# A minibinder against a Halobacteriales DNA repair methyltransferase

The target is methylated-DNA--protein-cysteine methyltransferase from Halobacteriales, or possibly one domain of it.

Target sequence: MEPAGIYARAIDYLDRYVQVGLAGDRIIAVSFPETPANDAATDHPLLDRLEAYFEGEPVSFESETVALTMATDHRDVLETLRSVPYGEGITVEALTRMTPGLDPDAEADVRLVRSALAENPVPLVVPDHRVRDGPSGAPPGVEQKLRSIEGLA

The binder is a helical minibinder of 72 residues.

Starting design: MSERSKKIIEKAERIVKEVLEEFGLEPSSLSEDFLEDFEAIALFLVKENPGASYEEIKEEMRKMLKKMLGLQ

This is the structural model for those sequences.
Amino acid sequence: MEPAGIYARAIDYLDRYVQVGLAGDRIIAVSFPETPANDAATDHPLLDRLEAYFEGEPVSFESETVALTMATDHRDVLETLRSVPYGEGITVEALTRMTPGLDPDAEADVRLVRSALAENPVPLVVPDHRVRDGPSGAPPGVEQKLRSIEGLA
Amino acid sequence: MSERSKKIIEKAERIVKEVLEEFGLEPSSLSEDFLEDFEAIALFLVKENPGASYEEIKEEMRKMLKKMLGLQ
Repeated sequence: MEPAGIYARAIDYLDRYVQVGLAGDRIIAVSFPETPANDAATDHPLLDRLEAYFEGEPVSFESETVALTMATDHRDVLETLRSVPYGEGITVEALTRMTPGLDPDAEADVRLVRSALAENPVPLVVPDHRVRDGPSGAPPGVEQKLRSIEGLA
Repeated sequence: MSERSKKIIEKAERIVKEVLEEFGLEPSSLSEDFLEDFEAIALFLVKENPGASYEEIKEEMRKMLKKMLGLQ
């Protein structure tokens, strides 16, 4: 088994690829390019689960091991977000309240939460699309399609 | 495990050790998750950038460590 790699699969619903970077079983990055990396492999169990998600199955990614290569305060936001289940939406205010040590009445804390969402290296797996009024690490067109899959407004 | 994979892993491990030493950090002073994430990035960079020099990969790892520590 390769110690690390890039894996990609065409997703008809997106008219794009879903592409993941892995080191061992740890997810480093998720992206949605129009063209995959030149040497991307196409066979990995995670791609099967991602394909099932795009086919409408309510797949949970909460148990996937991820590498959140960002400052601790941003990591705490994204770790908190991981508990929001398939098909449920929250606001930036709610996520701020849920994150230990943050206060939704503090403008700096709300800005921190929005920054963490925008810098999310693993959109979908860490479900920033479930935050209704926040930015996403995914392209806007992809974010909207993720929301549509899960029945979110 | 292939000989190529073993060399990639050894290179990544050496880079992690050297970069942490430059910052004065002992692995025991870091959370398990932090260290595992840092090691995973090093492994990924070594594997996916075969044309990059050792020093180029180390420089990317220094930038990553600063980001993970909140140092800019």

The site on the target spans the N-terminal residues E2 and P3, a strand surface that includes A4, G5, I6, G21, A23, R26 and I28, and the loop from V66 to A71, which leads into a helix bearing T72 and R75. Binder helix 1 lies near the target's N-terminus, helix 2 crosses the strands, and helix 3 meets the loop.

All structures and binding effects here come from computation, and none has been measured experimentally. Each step makes one or more substitutions in the template, meaning the best design so far, and is compared with it.

## The strand surface

Step 1 is E36Q/F44S, both in binder helix 2. E36 forms a salt bridge with target R26, and F44 rests against target A4, I6 and G21. The modelled interface deteriorates sharply, and the variant cannot be placed reliably on the target. Losing the charge, the aromatic ring or both could be responsible.

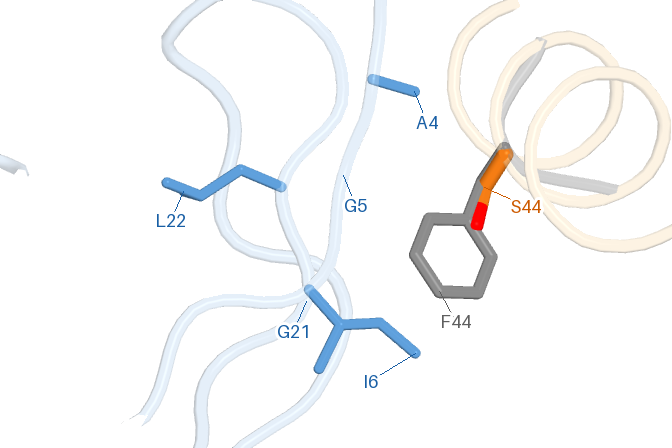
F44S, overlaid on the earlier design's pose, with the old side chain in gray, the new one in orange and target A4, G5, I6, G21 and L22 in blue. Here and below, any dashes link polar atoms that lie close in one sampled model; the description keeps to bonds found in a majority of the models.

Step 2, E48V, replaces a helix 2 glutamate that touches target G5 and I6. The modelled interaction gets stronger, and the variant becomes the template. Valine sits against I6, where a compact nonpolar side chain probably fits better than a carboxylate that needs water around it.

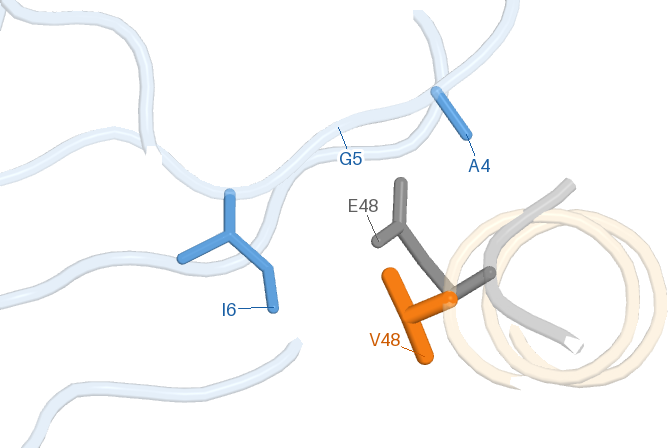
E48V beside target A4, G5 and I6.

Step 3, V48Y, exchanges that valine on target I6 for tyrosine. By the model, this variant is far less likely to bind, so valine stays. No dependable pose emerges, and one possible reason is that the ring needs more room than this spot offers.

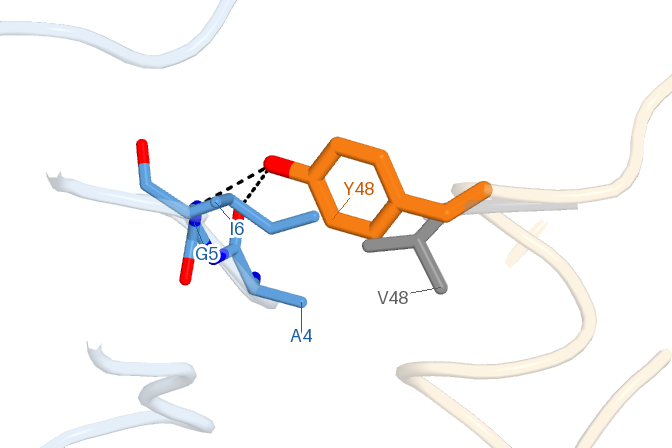
V48Y beside target A4, G5 and I6.

## The T69 loop and the neighboring strands

Step 4 is M64I in binder helix 3, where methionine contacts target T69. The result is superior by the score and is carried forward. Isoleucine touches the same threonine, so the contacts alone do not explain the gain. Its less flexible side chain may cost less to fix in place.

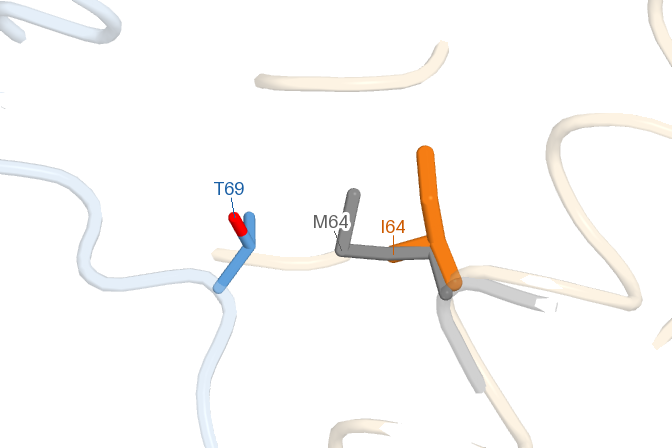
M64I next to target T69.

In step 5, F44V replaces the binder ring that now covers target I6, G21 and I28. The modelled interaction becomes much weaker, and F44 is kept. The variant has no reliable pose. Glycine's lack of a side chain often leaves a hollow in a sheet, and valine is probably too short to fill the space over G21.

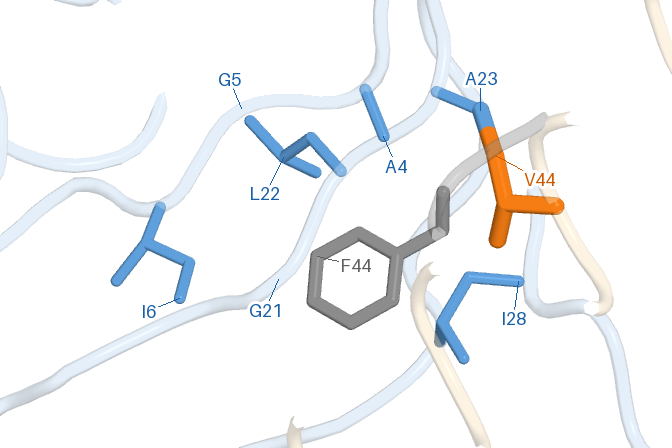
F44V among target strand residues including I6, G21 and I28.

## Around target R26 and R75

Step 6, D37Y, alters a helix 2 aspartate that lies against target A67 and hydrogen bonds to the backbone of target L68. It is far inferior by the score, leaving the template unchanged. The model finds no convincing placement. Tyrosine plausibly crowds the loop and cannot reproduce the short aspartate's hydrogen bond.

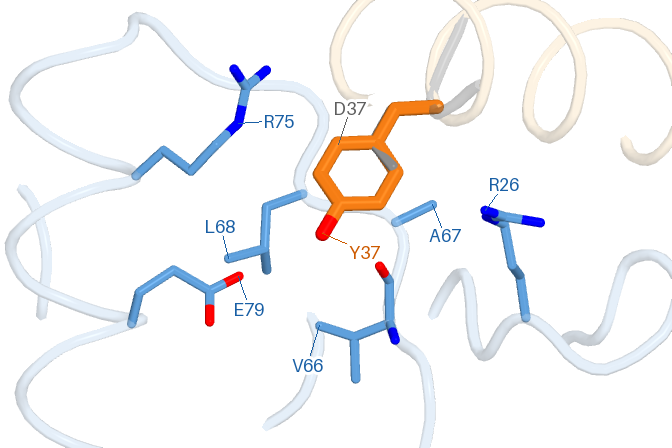
D37Y, overlaid on the earlier design's pose, near target R26, A67, L68 and R75.

Step 7 is F34Y/E36D in helix 2. F34 only grazes target R75, while E36 leans on target R26 and pairs with its charge. The modelled interface improves, and both substitutions enter the template. Y34 lies against target T72 and R75 and hydrogen bonds to the side chain and backbone of T72. D36 keeps the salt bridge, and binder K67 gains contact with target M70. The new hydroxyl is a plausible source of the gain, although this step cannot separate the substitutions.

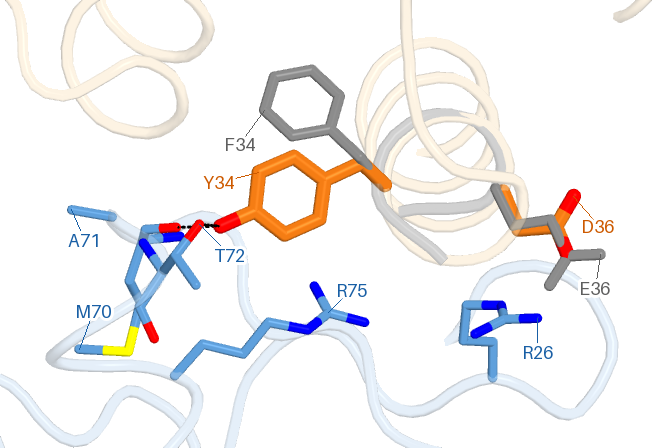
F34Y/E36D with target R26, M70, A71, T72 and R75.

Step 8, D36E, puts glutamate back in place of the aspartate paired with target R26. The modelled interface is essentially unchanged, and the template keeps D36. Glutamate makes the same salt bridge. Either acid seems to serve, which points to F34Y as the useful part of step 7.

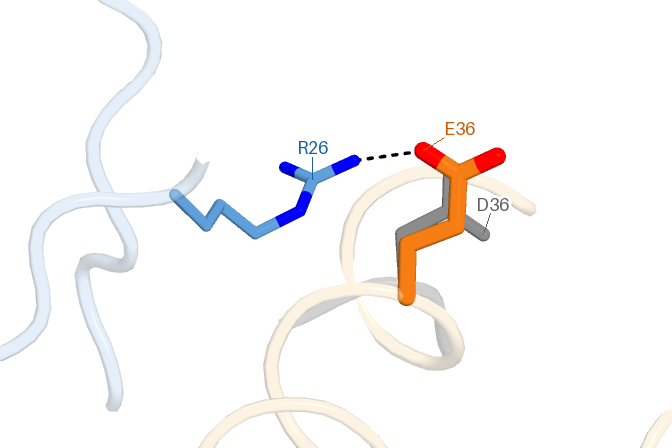
D36E next to target R26.

## The target's N-terminus and the loop at M70

Step 9 is I9T in binder helix 1, where isoleucine rests on target P3. Binding becomes far less likely by the model, and I9 stays. Threonine holds no consistent contact with the target, and binder K67 loses touch with target M70. The proline ring appears to need a larger, more hydrophobic partner here, though an effect on the binder's own fold is also possible.

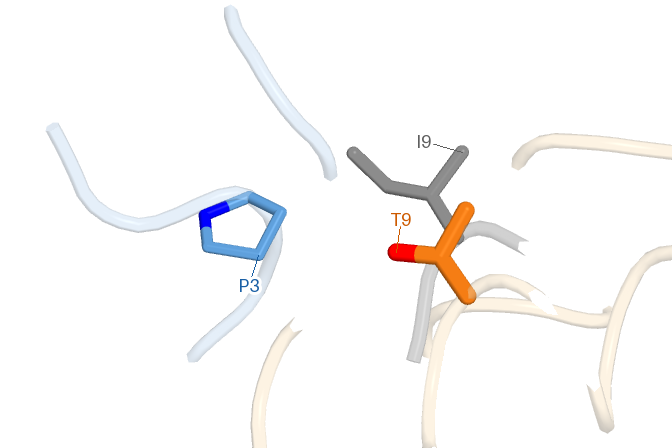
I9T next to target P3.

Step 10, K67S, shortens a helix 3 lysine that lies along target M70 and shares a backbone-to-backbone hydrogen bond with target A71. The modelled interaction weakens, so the lysine is retained. Serine preserves the backbone bond but loses M70, suggesting that lysine's long hydrocarbon stem provides useful packing.

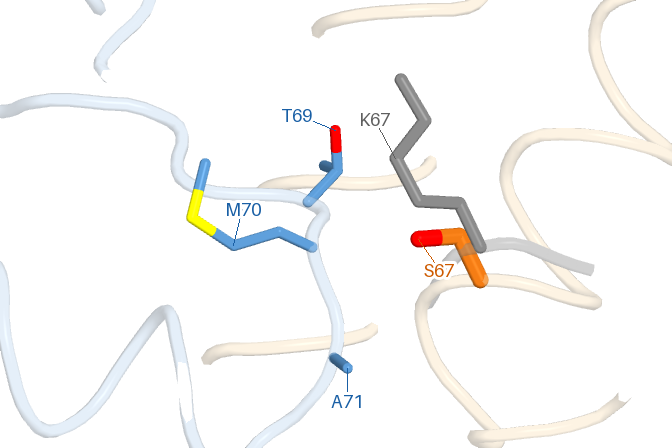
K67S beside target T69, M70 and A71.

Step 11 is K47A in helix 2, where lysine forms a salt bridge with target E2 and touches target A4. The variant is more likely to bind, by the model, and becomes the template. Alanine still touches A4, while binder R4 takes over the pairing with E2. Binder I8 also reaches target P3, and binder F44 regains target A4. The smaller residue may let the target's N-terminus settle more closely against the binder.

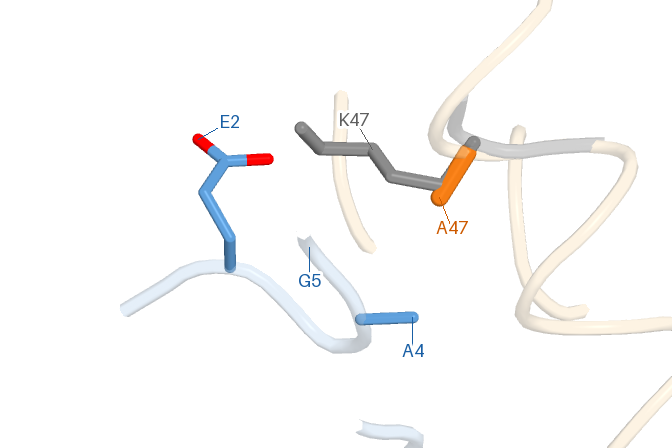
K47A beside target E2, A4 and G5.

Step 12, S5E/I8Y, changes helix 1 residues that both contact target P3. The pair is inferior by the score and is dropped. E5 still meets P3, but Y8 hardly reaches it. Binder I9 and L43 also lose P3, and binder F44 loses target A4. Added bulk may displace the target's N-terminus, but neither substitution can be singled out.

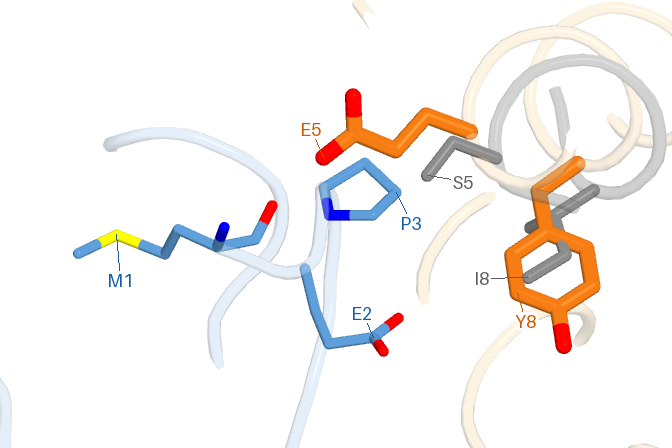
S5E/I8Y beside target M1, E2 and P3.

## Helix 2 across the strands and loop

Step 13 is V48D, at the binder valine that now touches target G5 and I6. The modelled interface deteriorates greatly, and V48 remains. Aspartate still contacts I6 but brings its negative charge close to target D39. Repulsion and a poorly solvated carboxylate are likely causes, consistent with valine's earlier advantage over glutamate.

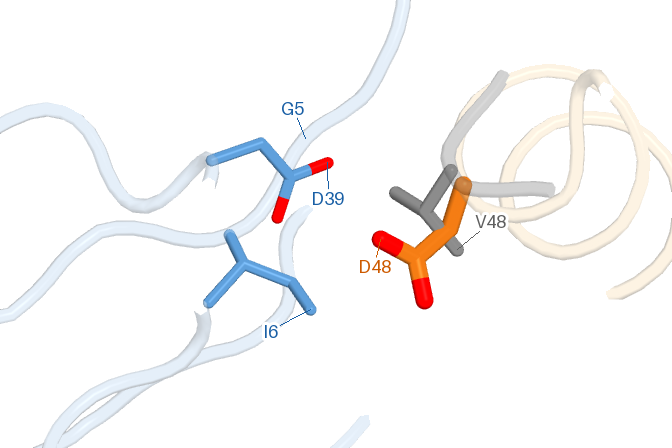
V48D with target G5, I6 and D39.

Step 14 is D37N. In this template, binder D37 forms salt bridges with target R26 and R75, in addition to touching target A67 and bonding to the L68 backbone. The modelled interaction gets weaker, so aspartate stays. Asparagine keeps the hydrogen bond and lies against A67 and L68, but the salt bridges disappear, as does binder K67's contact with target M70. Because the side chains are similar in shape, the loss probably reflects charge.

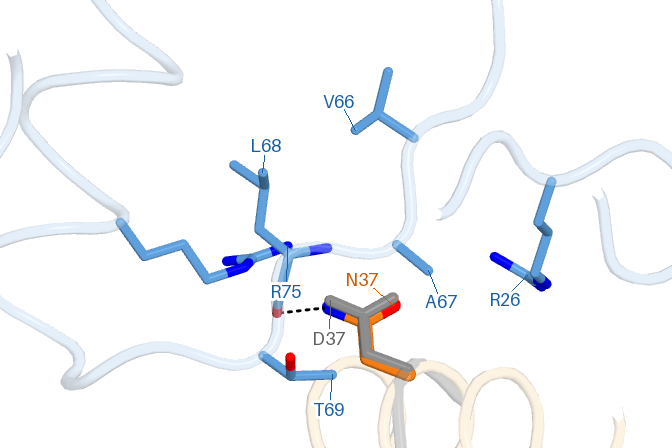
D37N near target R26, A67, L68 and R75.

Step 15, D37F, puts phenylalanine in place of the same aspartate between the target's arginines and loop. The model rates binding as much less likely, and the template stands. No trustworthy pose is found. The ring offers neither a charge nor a hydrogen bond to the backbone, and it may be too large.

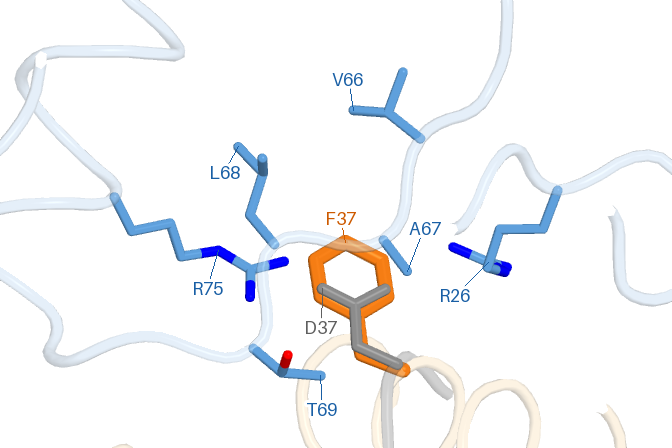
D37F, overlaid on the earlier design's pose, near target R26, A67, L68 and R75.

Step 16 tries D37Y on the current template, replacing the aspartate that engages target R26, R75, A67 and L68. It is again far inferior by the score and is not kept. The placement remains uncertain, so a hydroxyl apparently does not make an aromatic ring acceptable here.

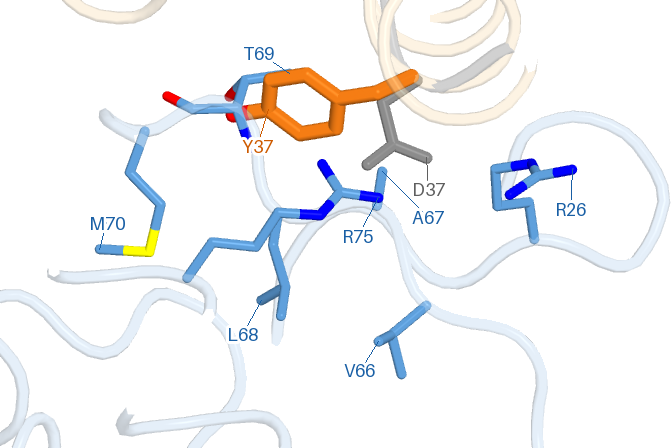
D37Y, overlaid on the earlier design's pose, near target R26, R75 and the loop from V66 to M70.

Step 17, D37I, substitutes a branched hydrocarbon for the carboxylate that links target R26, R75 and the L68 backbone. The modelled interface deteriorates, and D37 is retained. Isoleucine only brushes target R26 and A67. Binder Y34 gives up its packing and backbone bond at target T72 and hydrogen bonds to R75, while binder I8 loses target P3. Binder K67 gains target A71, and binder M68 gains a backbone hydrogen bond with R75, but these shifts seem not to replace the acid. The penalty is milder than with the rings, perhaps because isoleucine is smaller.

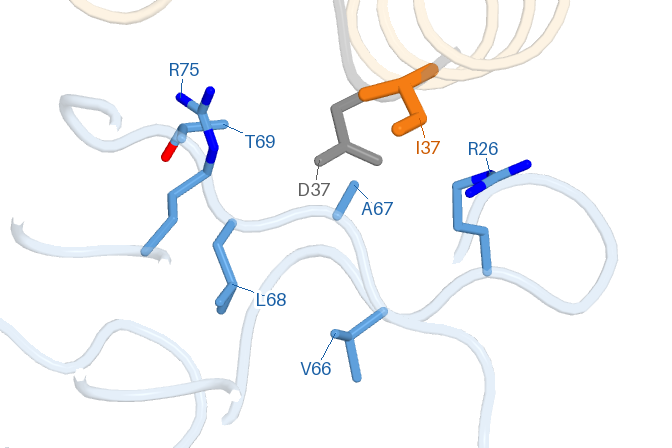
D37I near target R26, A67, L68 and R75.

Step 18 is L43A/F44V. Binder L43 touches target P3 and A23, and F44 spans target A4, I6, G21 and I28. The modelled interaction is much weaker, and neither substitution is adopted. The variant lacks a reliable pose, presumably because so much nonpolar surface is removed. F44V alone has a similar effect in step 5, so the cost of L43A is unknown.

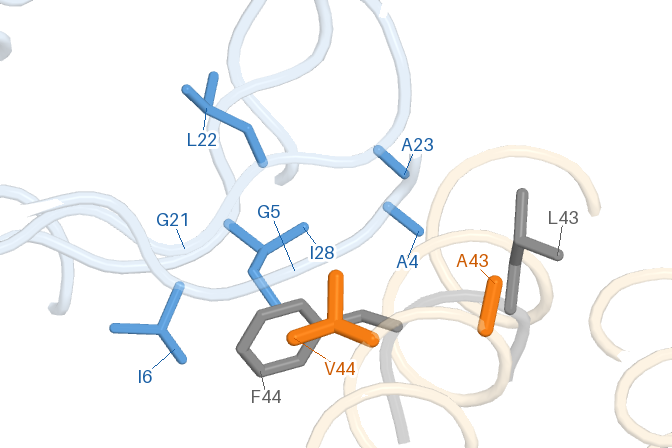
L43A/F44V among target residues including A4, I6, G21, A23 and I28.

## The whole interface

The best design is the template from step 11, which carries F34Y/E36D/K47A/E48V/M64I. It is far superior to the start by the score, and its interface is predicted with confidence.

Final design: MSERSKKIIEKAERIVKEVLEEFGLEPSSLSEDYLDDFEAIALFLVAVNPGASYEEIKEEMRKILKKMLGLQ

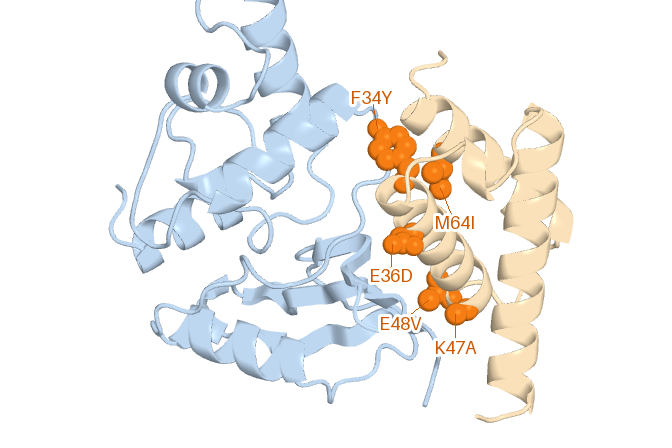
The final complex, with the target in pale blue, the binder in pale orange and the side chains that differ from the start as orange spheres.

The predictions favor a nonpolar center on binder helix 2, with phenylalanine at 44 over the target's strands and a compact valine at 48 beside target I6. They also favor aspartate at binder position 37, where it can reach target R26, R75 and the L68 backbone. Nearby, tyrosine at 34 supplies hydrogen bonds to target T72, and either acid at 36 pairs with R26.

At the edges, the model prefers isoleucine at 9 against target P3, a small alanine at 47 by target A4, isoleucine at 64 on target T69, and the long lysine at 67 along target M70. It disfavors shrinking binder position 44, placing an acid or tyrosine at 48, putting short polar residues at 9 or 67, and enlarging 5 and 8 together. Every neutral replacement tried at 37 lowers predicted binding, with aromatic rings costing the most.